The target is a bacterial UVR domain-containing protein: MESAIVDLREALRERLAIIHNEDSRRDEVKHIARLRAVSEKIDSLQAALPQPIDPRLKHYLERKSYDKALEYLEANCSGAL

The starting binder is a nanobody of 119 residues: QVQLQESGGGLVQAGGSLRLSCAASGITLRNNFVAWYRQTPGKQRERIAIILDDGHTDYVDSVKGRFTISRDDAKNTMYLQMNSLIPEDTAVYYCNLIRLTSGGAEYFWGRGTQVTVSS

In silico complex, binder last:
Amino acid sequence: MESAIVDLREALRERLAIIHNEDSRRDEVKHIARLRAVSEKIDSLQAALPQPIDPRLKHYLERKSYDKALEYLEANCSGAL
Amino acid sequence: QVQLQESGGGLVQAGGSLRLSCAASGITLRNNFVAWYRQTPGKQRERIAIILDDGHTDYVDSVKGRFTISRDDAKNTMYLQMNSLIPEDTAVYYCNLIRLTSGGAEYFWGRGTQVTVSS
Repeated sequence: MESAIVDLREALRERLAIIHNEDSRRDEVKHIARLRAVSEKIDSLQAALPQPIDPRLKHYLERKSYDKALEYLEANCSGAL
Repeated sequence: QVQLQESGGGLVQAGGSLRLSCAASGITLRNNFVAWYRQTPGKQRERIAIILDDGHTDYVDSVKGRFTISRDDAKNTMYLQMNSLIPEDTAVYYCNLIRLTSGGAEYFWGRGTQVTVSS
């Protein structure tokens, strides 16, 4: 189940990259479509997370606090330290 | 029944400030994108600010540094703080909620509030 968490981290990184992409923002329809697609991916990956989910991560995801969720995953997903 | 209700518009001198509010009922702001649009007579509505479901914002160049969009999901209300207003900001301002759906998006609109900036 570690791969589901890694995939979620990557999807959150992808969303942030879309948000900051100036060329993407120029075409509002395509920009919203890209955000929809990555949001659907995040929803699917969240639903596939192995139980039990850490309550802090669960809280961040339920409230759409994606910066906090990504920070949590960066600190906890890739390092034993 | 989805309803978006703007308030806070009015007449203000150039250089002044206004704060617009938009209260939602029948739909939650949480999990949705929210935006402010404005329209001058004879022109199409222009999206001037958007705030995403996770709090990230974007603005058109003409309002960057002067306008701030925000959301309070607990009060189901969004805001637009408008500073350093200029006569070119005169328009009807609309709040907008964008609900992402499979294959598209749904847009919900307020009735609009007039902002008039005098020189």

The site is mostly helical. It mixes the target's nonpolar Ile19, Ile32 and Leu35 with basic Arg15, Arg25, Arg36, Arg63 and Lys64, and acidic Glu28, Glu40 and Asp67. All structures and binding outcomes here are computed, not measured.

Numbering is sequential along each chain and follows no antibody scheme. Every swap is made in the parent, the best binder so far, which stays until a mutant beats it. The starting binder has no reliable pose, so its contacts are unknown.

Would tyrosine in place of Asp53, in CDR2, be considered an affinity-maturing change? No, it erodes predicted affinity. A small acid becomes a large aromatic, but neither binder docks reliably, so contacts cannot explain the loss.

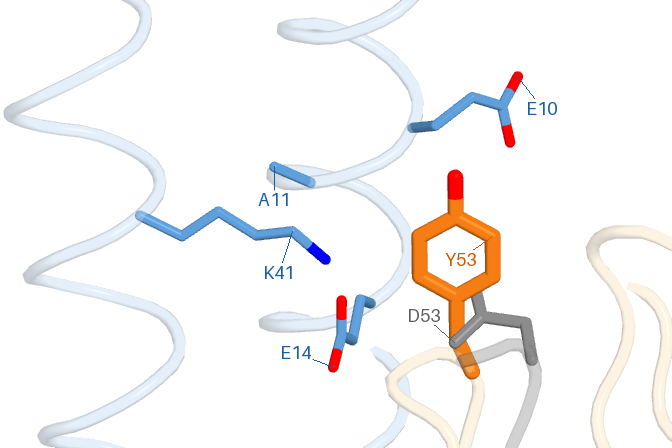
Tyrosine (new, orange) in place of Asp53 (old, gray), with target Glu10, Ala11, Glu14 and Lys41 (blue) and the parent laid onto the mutant's pose. In every panel, a dashed line is a polar contact in that particular model; the description keeps to bonds found in a majority of the models.

Do glutamine in place of Asp58 in CDR2 and tyrosine in place of Leu100 in CDR3 tend to improve or spoil binding? They are predicted to spoil it. The pose remains uncertain, and either swap could be responsible.

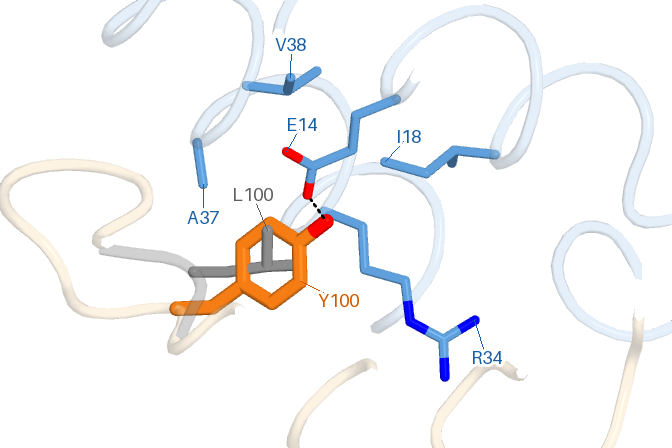
Tyrosine in place of Leu100, with target Ile18, Arg34 and Val38 and the parent laid onto the mutant's pose.

How should a mutant with aspartate in place of Leu52 and proline in place of Asp58, both in CDR2, rank against the parent? Below it in predicted binding. Proline may strain the backbone, though there is no dependable pose to support an explanation.

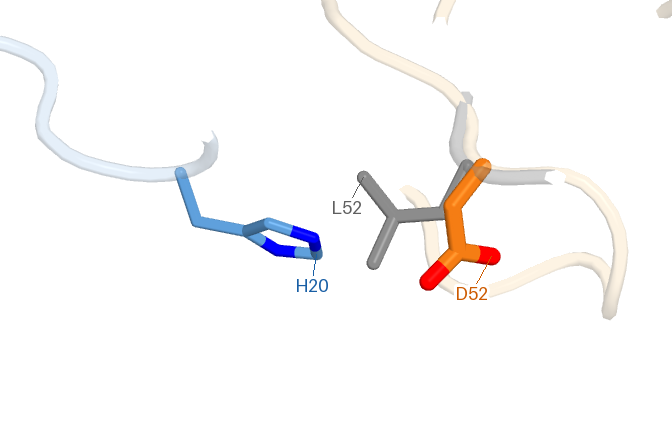
Aspartate in place of Leu52, with target His20 and the parent laid onto the mutant's pose.

With glutamate in place of Asn31 in CDR1 and alanine in place of Asp53 in CDR2, is binding stronger or weaker? Weaker, as modelled. A negative charge moves between loops, but the docking is still unresolved and the cause unclear.

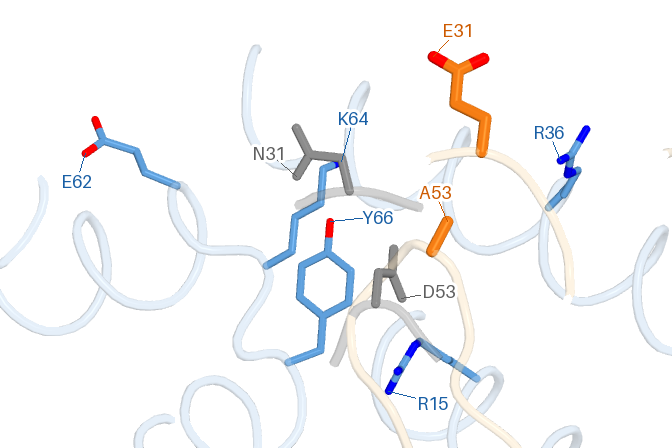
Alanine in place of Asp53 and glutamate in place of Asn31, with target Arg15, Arg36 and Lys64.

Would threonine in place of Ala105, in CDR3, mature affinity? Yes, predicted affinity rises greatly, and this mutant becomes the parent. A well-defined pose appears, with Thr105 resting against target Arg36. The larger, branched side chain may help settle CDR3, so the benefit need not come from that contact alone.

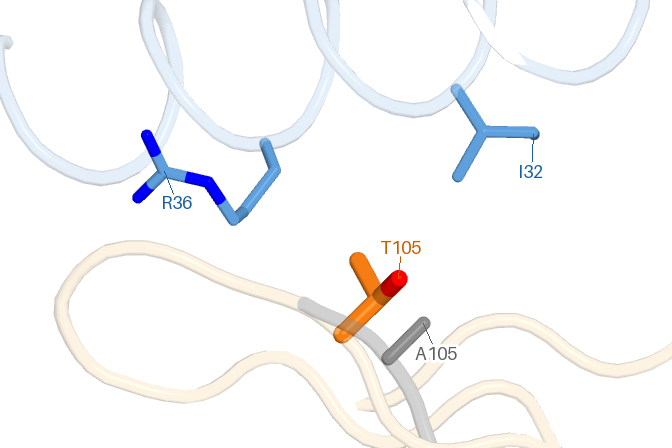
Threonine in place of Ala105, with target Ile32 and Arg36.

Phe33 in CDR1 lies against target Ile32 and Leu35, while Asp58 forms a salt bridge with target Arg25. Do glutamate in place of Phe33 and glycine in place of Asp58 improve or spoil binding? They spoil predicted binding badly, and the pose becomes uncertain. Putting charge on a nonpolar patch and removing an ion pair are both plausible costs.

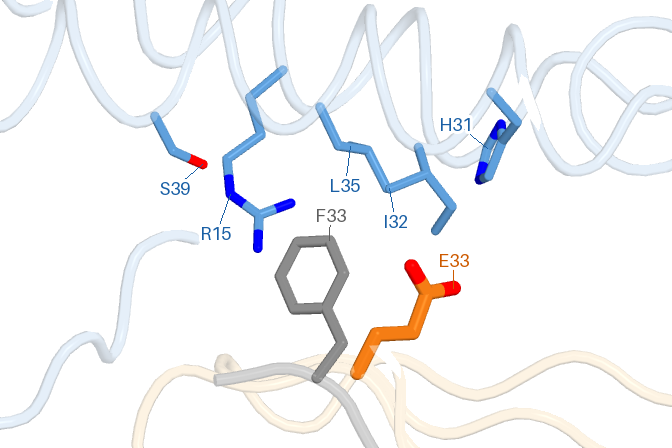
Glutamate in place of Phe33, with target His31, Ile32 and Leu35.

Ile50 in CDR2 grazes target Ile32, and Gly103 in CDR3 brushes target Arg36 and Glu40. Where does a mutant with glycine in place of Ile50 and phenylalanine in place of Gly103 rank? Far below the parent in predicted binding, with no reliable pose. Such light contacts explain little, but the swaps may disturb the loops' shapes.

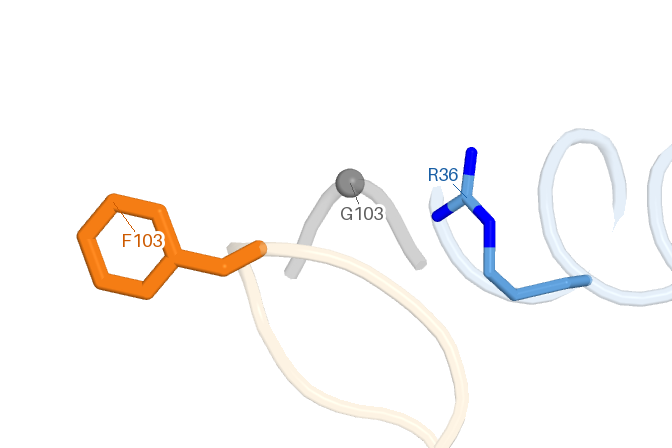
Phenylalanine in place of Gly103, laid onto the parent's pose, with target Arg36.

Leu100 leans on target Arg36. Is binding stronger or weaker with phenylalanine in place of Leu100? Neither: it is predicted to be about equal, and the parent stays. The ring reaches target Ile32 and Leu35 as well as Arg36, but Thr105 loses its contact with that arginine, perhaps offsetting the gain.

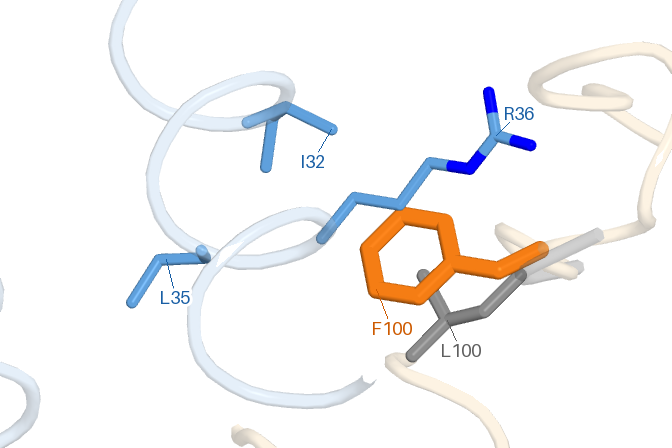
Phenylalanine in place of Leu100, with target Ile32, Leu35 and Arg36.

Leu52 sits against target Ile19 and Leu35, while Leu100 meets target Arg36, which Gly104 in CDR3 only skims. Would isoleucine in place of Leu52, serine in place of Leu100 and lysine in place of Gly104 mature affinity? No, they sharply erode predicted affinity, leaving no settled pose. Poorer nonpolar packing or a positive charge near the arginine could be responsible.

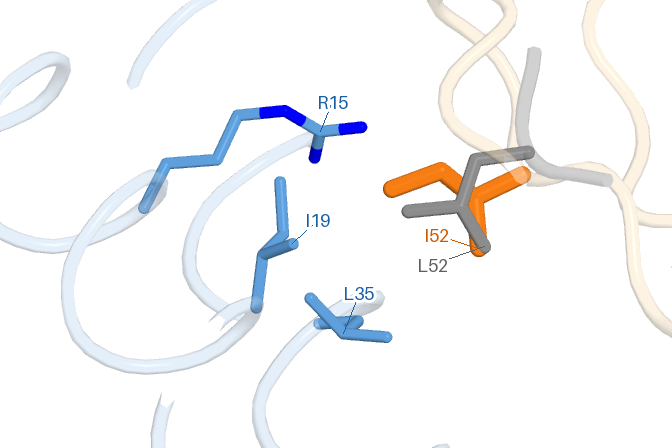
Isoleucine in place of Leu52, with target Arg15, Ile19 and Leu35.

In CDR1, Arg30 has no lasting target contact and Asn31 rests on target Lys64; Gly103 brushes target Arg36 and Glu40. Do tryptophan in place of Arg30, glycine in place of Asn31 and arginine in place of Gly103 improve or spoil binding? They improve predicted binding, and all three are carried forward.

Trp30 lies against target Arg63 and Lys64, Gly31 only grazes that lysine, and Arg103 finds no steady partner. The binder's Asp53 loses its salt bridge to the same lysine, and Asp54 its packing there. A broad aromatic ring suits long, positively charged side chains, which may outweigh those losses, although no swap is tested alone.

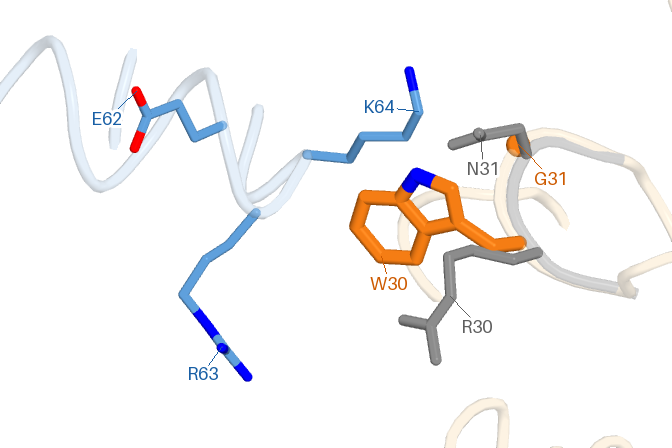
Tryptophan in place of Arg30 and glycine in place of Asn31, with target Glu62, Arg63 and Lys64.

Trp30 covers target Arg63 and Lys64, and Ser102 in CDR3 lightly touches target Arg36 and Glu40. How does a mutant with histidine in place of Trp30 and glutamine in place of Ser102 rank? Below the parent in computed binding. His30 keeps only target Arg63, while Gln102 gains a backbone hydrogen bond to target Arg36. The smaller ring may lose more than that bond returns.

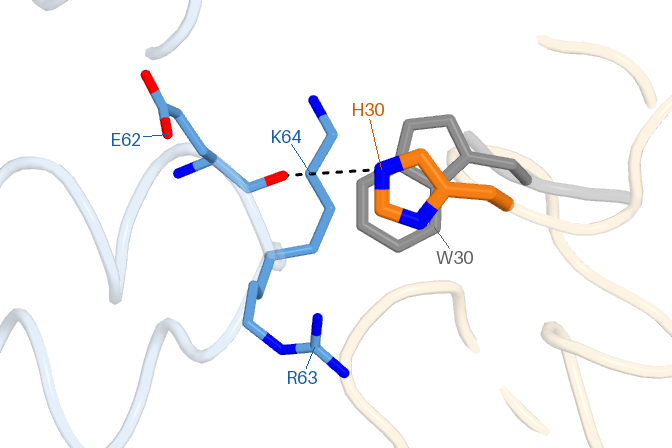
Histidine in place of Trp30, with target Glu62, Arg63 and Lys64.

Asp54 in CDR2 contacts target Tyr66 and forms a salt bridge with target Arg15, close to the like charge of target Asp67. Is binding stronger or weaker with glutamate in place of Asp54 and lysine in place of Trp30, the ring on target Arg63 and Lys64? Much weaker, by prediction.

Glu54 keeps the bridge and packing and also reaches target Lys64, but Lys30 makes no stable contact, possibly repelled by the basic patch. Elsewhere, framework Tyr37 meets target Glu28, Asp53 trades packing for a salt bridge with target Lys64, and Thr105 leaves target Arg36. The missing ring is a likely cost.

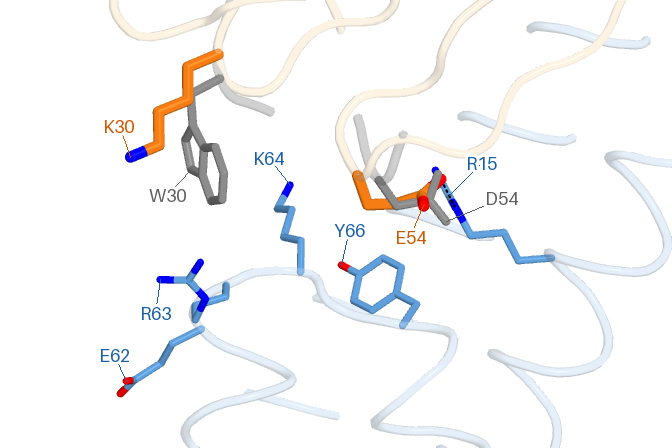
Glutamate in place of Asp54 and lysine in place of Trp30, with target Arg15, Arg63, Lys64 and Tyr66.

Asp54 pairs with target Arg15, and Ile98 in CDR3 presses on target Ile32. Would asparagine in place of Asp54 and valine in place of Ile98 mature affinity? No, predicted affinity falls steeply, and the docking becomes unreliable. Both swaps look conservative, yet one removes a charge and the other shortens a nonpolar side chain, and either could matter.

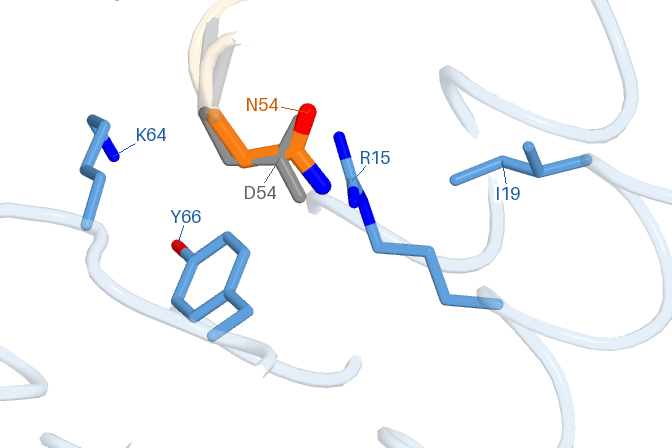
Asparagine in place of Asp54, laid onto the parent's pose, with target Arg15, Lys64 and Tyr66.

Phe33 covers target Ile32 and Leu35, Leu100 meets target Arg36, and Ser102 skims target Arg36 and Glu40. Do leucine in place of Phe33, isoleucine in place of Leu100 and lysine in place of Ser102 improve or spoil binding? They are expected to spoil it severely. No trustworthy pose remains, perhaps because the reshaped side chains fit poorly or the lysine repels the arginine.

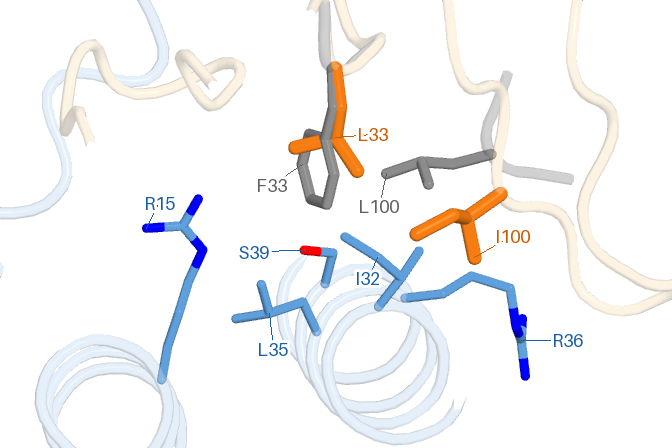
Isoleucine in place of Leu100 and leucine in place of Phe33, laid onto the parent's pose, with target Ile32, Leu35 and Arg36.

His56 in CDR2 touches target Ile19 and hydrogen-bonds to target Asp67. Trp30 rests on target Arg63 and Lys64, and Thr105 on target Arg36. Where does a mutant with arginine in place of Trp30, phenylalanine in place of His56 and alanine in place of Thr105 rank? Far below the parent in predicted binding, with its pose unresolved. Two earlier swaps are undone, and phenylalanine cannot supply histidine's hydrogen bond, so several losses may combine.

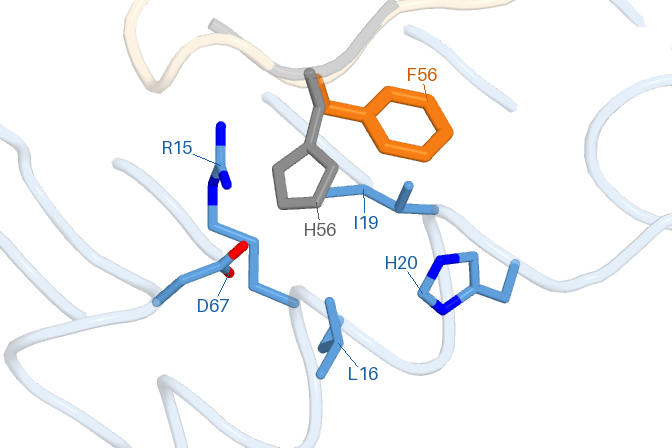
Phenylalanine in place of His56, laid onto the parent's pose, with target Leu16, Ile19 and Asp67.

Asp54, Ile98 and Leu100 engage target Arg15, Ile32 and Arg36, respectively. Is binding stronger or weaker with asparagine in place of Asp54, leucine in place of Ile98 and aspartate in place of Leu100? Far weaker in the prediction, with no dependable pose. An acid might seem suited to target Arg36, but any attraction apparently fails to offset the lost charge at position 54 and the altered nonpolar side chains.

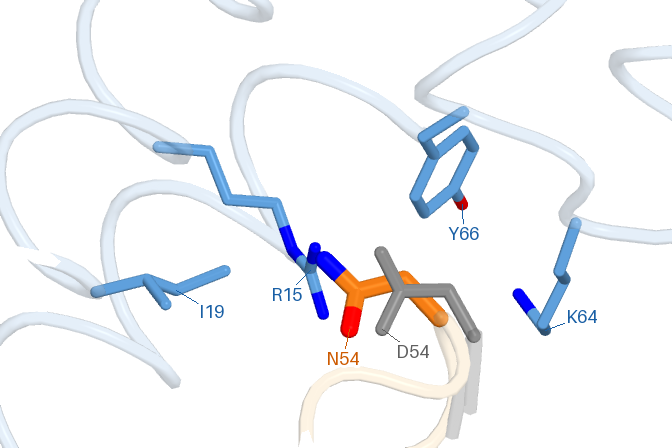
Asparagine in place of Asp54, laid onto the parent's pose, with target Arg15, Ile19 and Tyr66.

In CDR1, Leu29 makes no consistent target contact, and Gly31 just reaches target Lys64. Would isoleucine in place of Leu29 and asparagine in place of Gly31 mature affinity? No, they greatly erode computed affinity. Asn31 packs against target Lys64 and Asp53 regains its salt bridge there, but Trp30 leaves target Arg63 and Thr105 leaves target Arg36. A shift in CDR1 may be displacing the tryptophan.

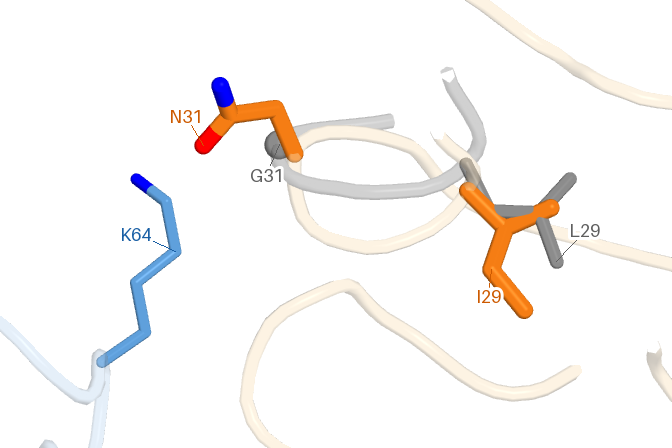
Asparagine in place of Gly31 and isoleucine in place of Leu29, with target Lys64.

Thr57 in CDR2 has no steady target partner, and Leu100 leans on target Arg36. Do isoleucine in place of Thr57 and phenylalanine in place of Leu100 improve or spoil binding? They improve predicted binding, and this mutant becomes the parent.

Phe100 spreads across target Ile32, Leu35, Arg36 and Ser39, while Ile57 makes no lasting contact. Tyr37 gains packing with target Glu28 and Asp53 a salt bridge with target Lys64, though Thr105 leaves target Arg36. Phenylalanine alone is neutral in an earlier parent, so the gain may depend on Ile57 acting indirectly or on the swaps adopted since.

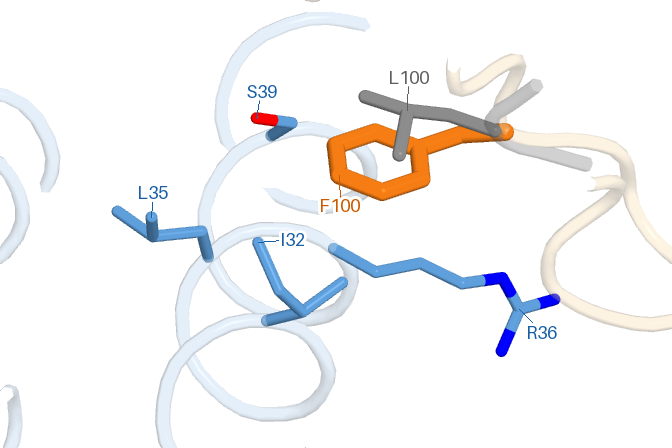
Phenylalanine in place of Leu100, with target Ile32, Leu35, Arg36 and Ser39.

Leu52 spans target Ile19 and Leu35, and Ser102 now makes a backbone hydrogen bond to target Arg36. How does a mutant with methionine in place of Leu52 and glutamate in place of Ser102 rank? Far below the parent in predicted binding. Met52 retains only target Ile19, Glu102 merely brushes target Arg36 and Glu40, and Trp30 loses target Lys64. Leucine's shape may fit better, and the new acid may be unwelcome near target Glu40.

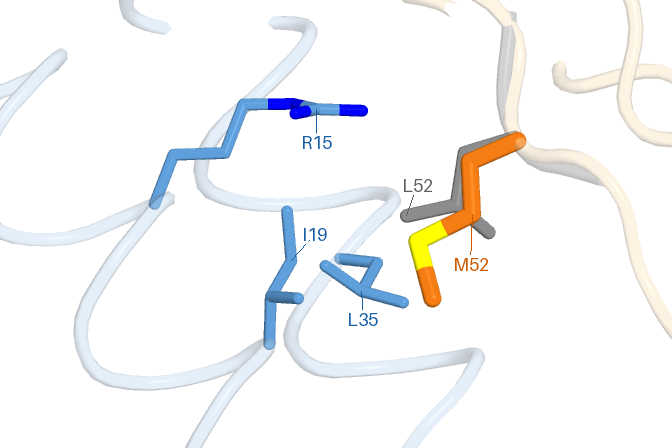
Methionine in place of Leu52, with target Arg15, Ile19 and Leu35.

The best design overall carries Trp30, Gly31, Ile57, Phe100, Arg103 and Thr105. It has a confidently modelled interface and is predicted to bind far better than the start.

Its sequence is: QVQLQESGGGLVQAGGSLRLSCAASGITLWGNFVAWYRQTPGKQRERIAIILDDGHIDYVDSVKGRFTISRDDAKNTMYLQMNSLIPEDTAVYYCNLIRFTSRGTEYFWGRGTQVTVSS

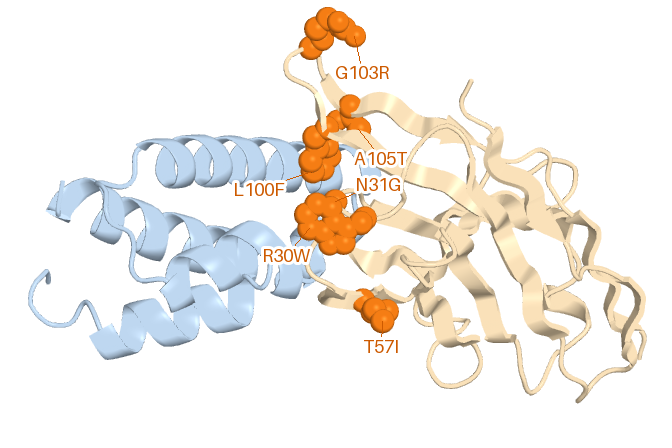
The final complex, with the target pale blue, the binder pale orange and side chains that differ from the start as orange spheres.

The predictions favor a closely fitted nonpolar center, with the binder's Phe33, Leu52, Ile98 and Phe100 covering target Ile19, Ile32 and Leu35. They also favor a large aromatic at binder position 30, next to Gly31, over target Arg63 and Lys64. Threonine at position 105 is the only swap that helps on its own, although its direct contact does not persist.

Around that center, the models favor matched polar partners: Asp53 for target Arg15 and Lys64, Asp54 for target Arg15, Asp58 for target Arg25, and His56 for target Asp67. Framework Tyr37 and Arg47 engage target Glu28, while Thr101 and Ser102 make backbone hydrogen bonds to target Arg36.

The cautions come mostly from combined swaps, so they are less certain for any one position. The predictions disfavor putting charge into the nonpolar center, removing the CDR2 acids, replacing Trp30 with a smaller or basic residue, and charging position 102. Even mutants with mild-looking swaps at positions 33, 52 and 98 fare poorly, suggesting that this target asks for shape as well as hydrophobicity.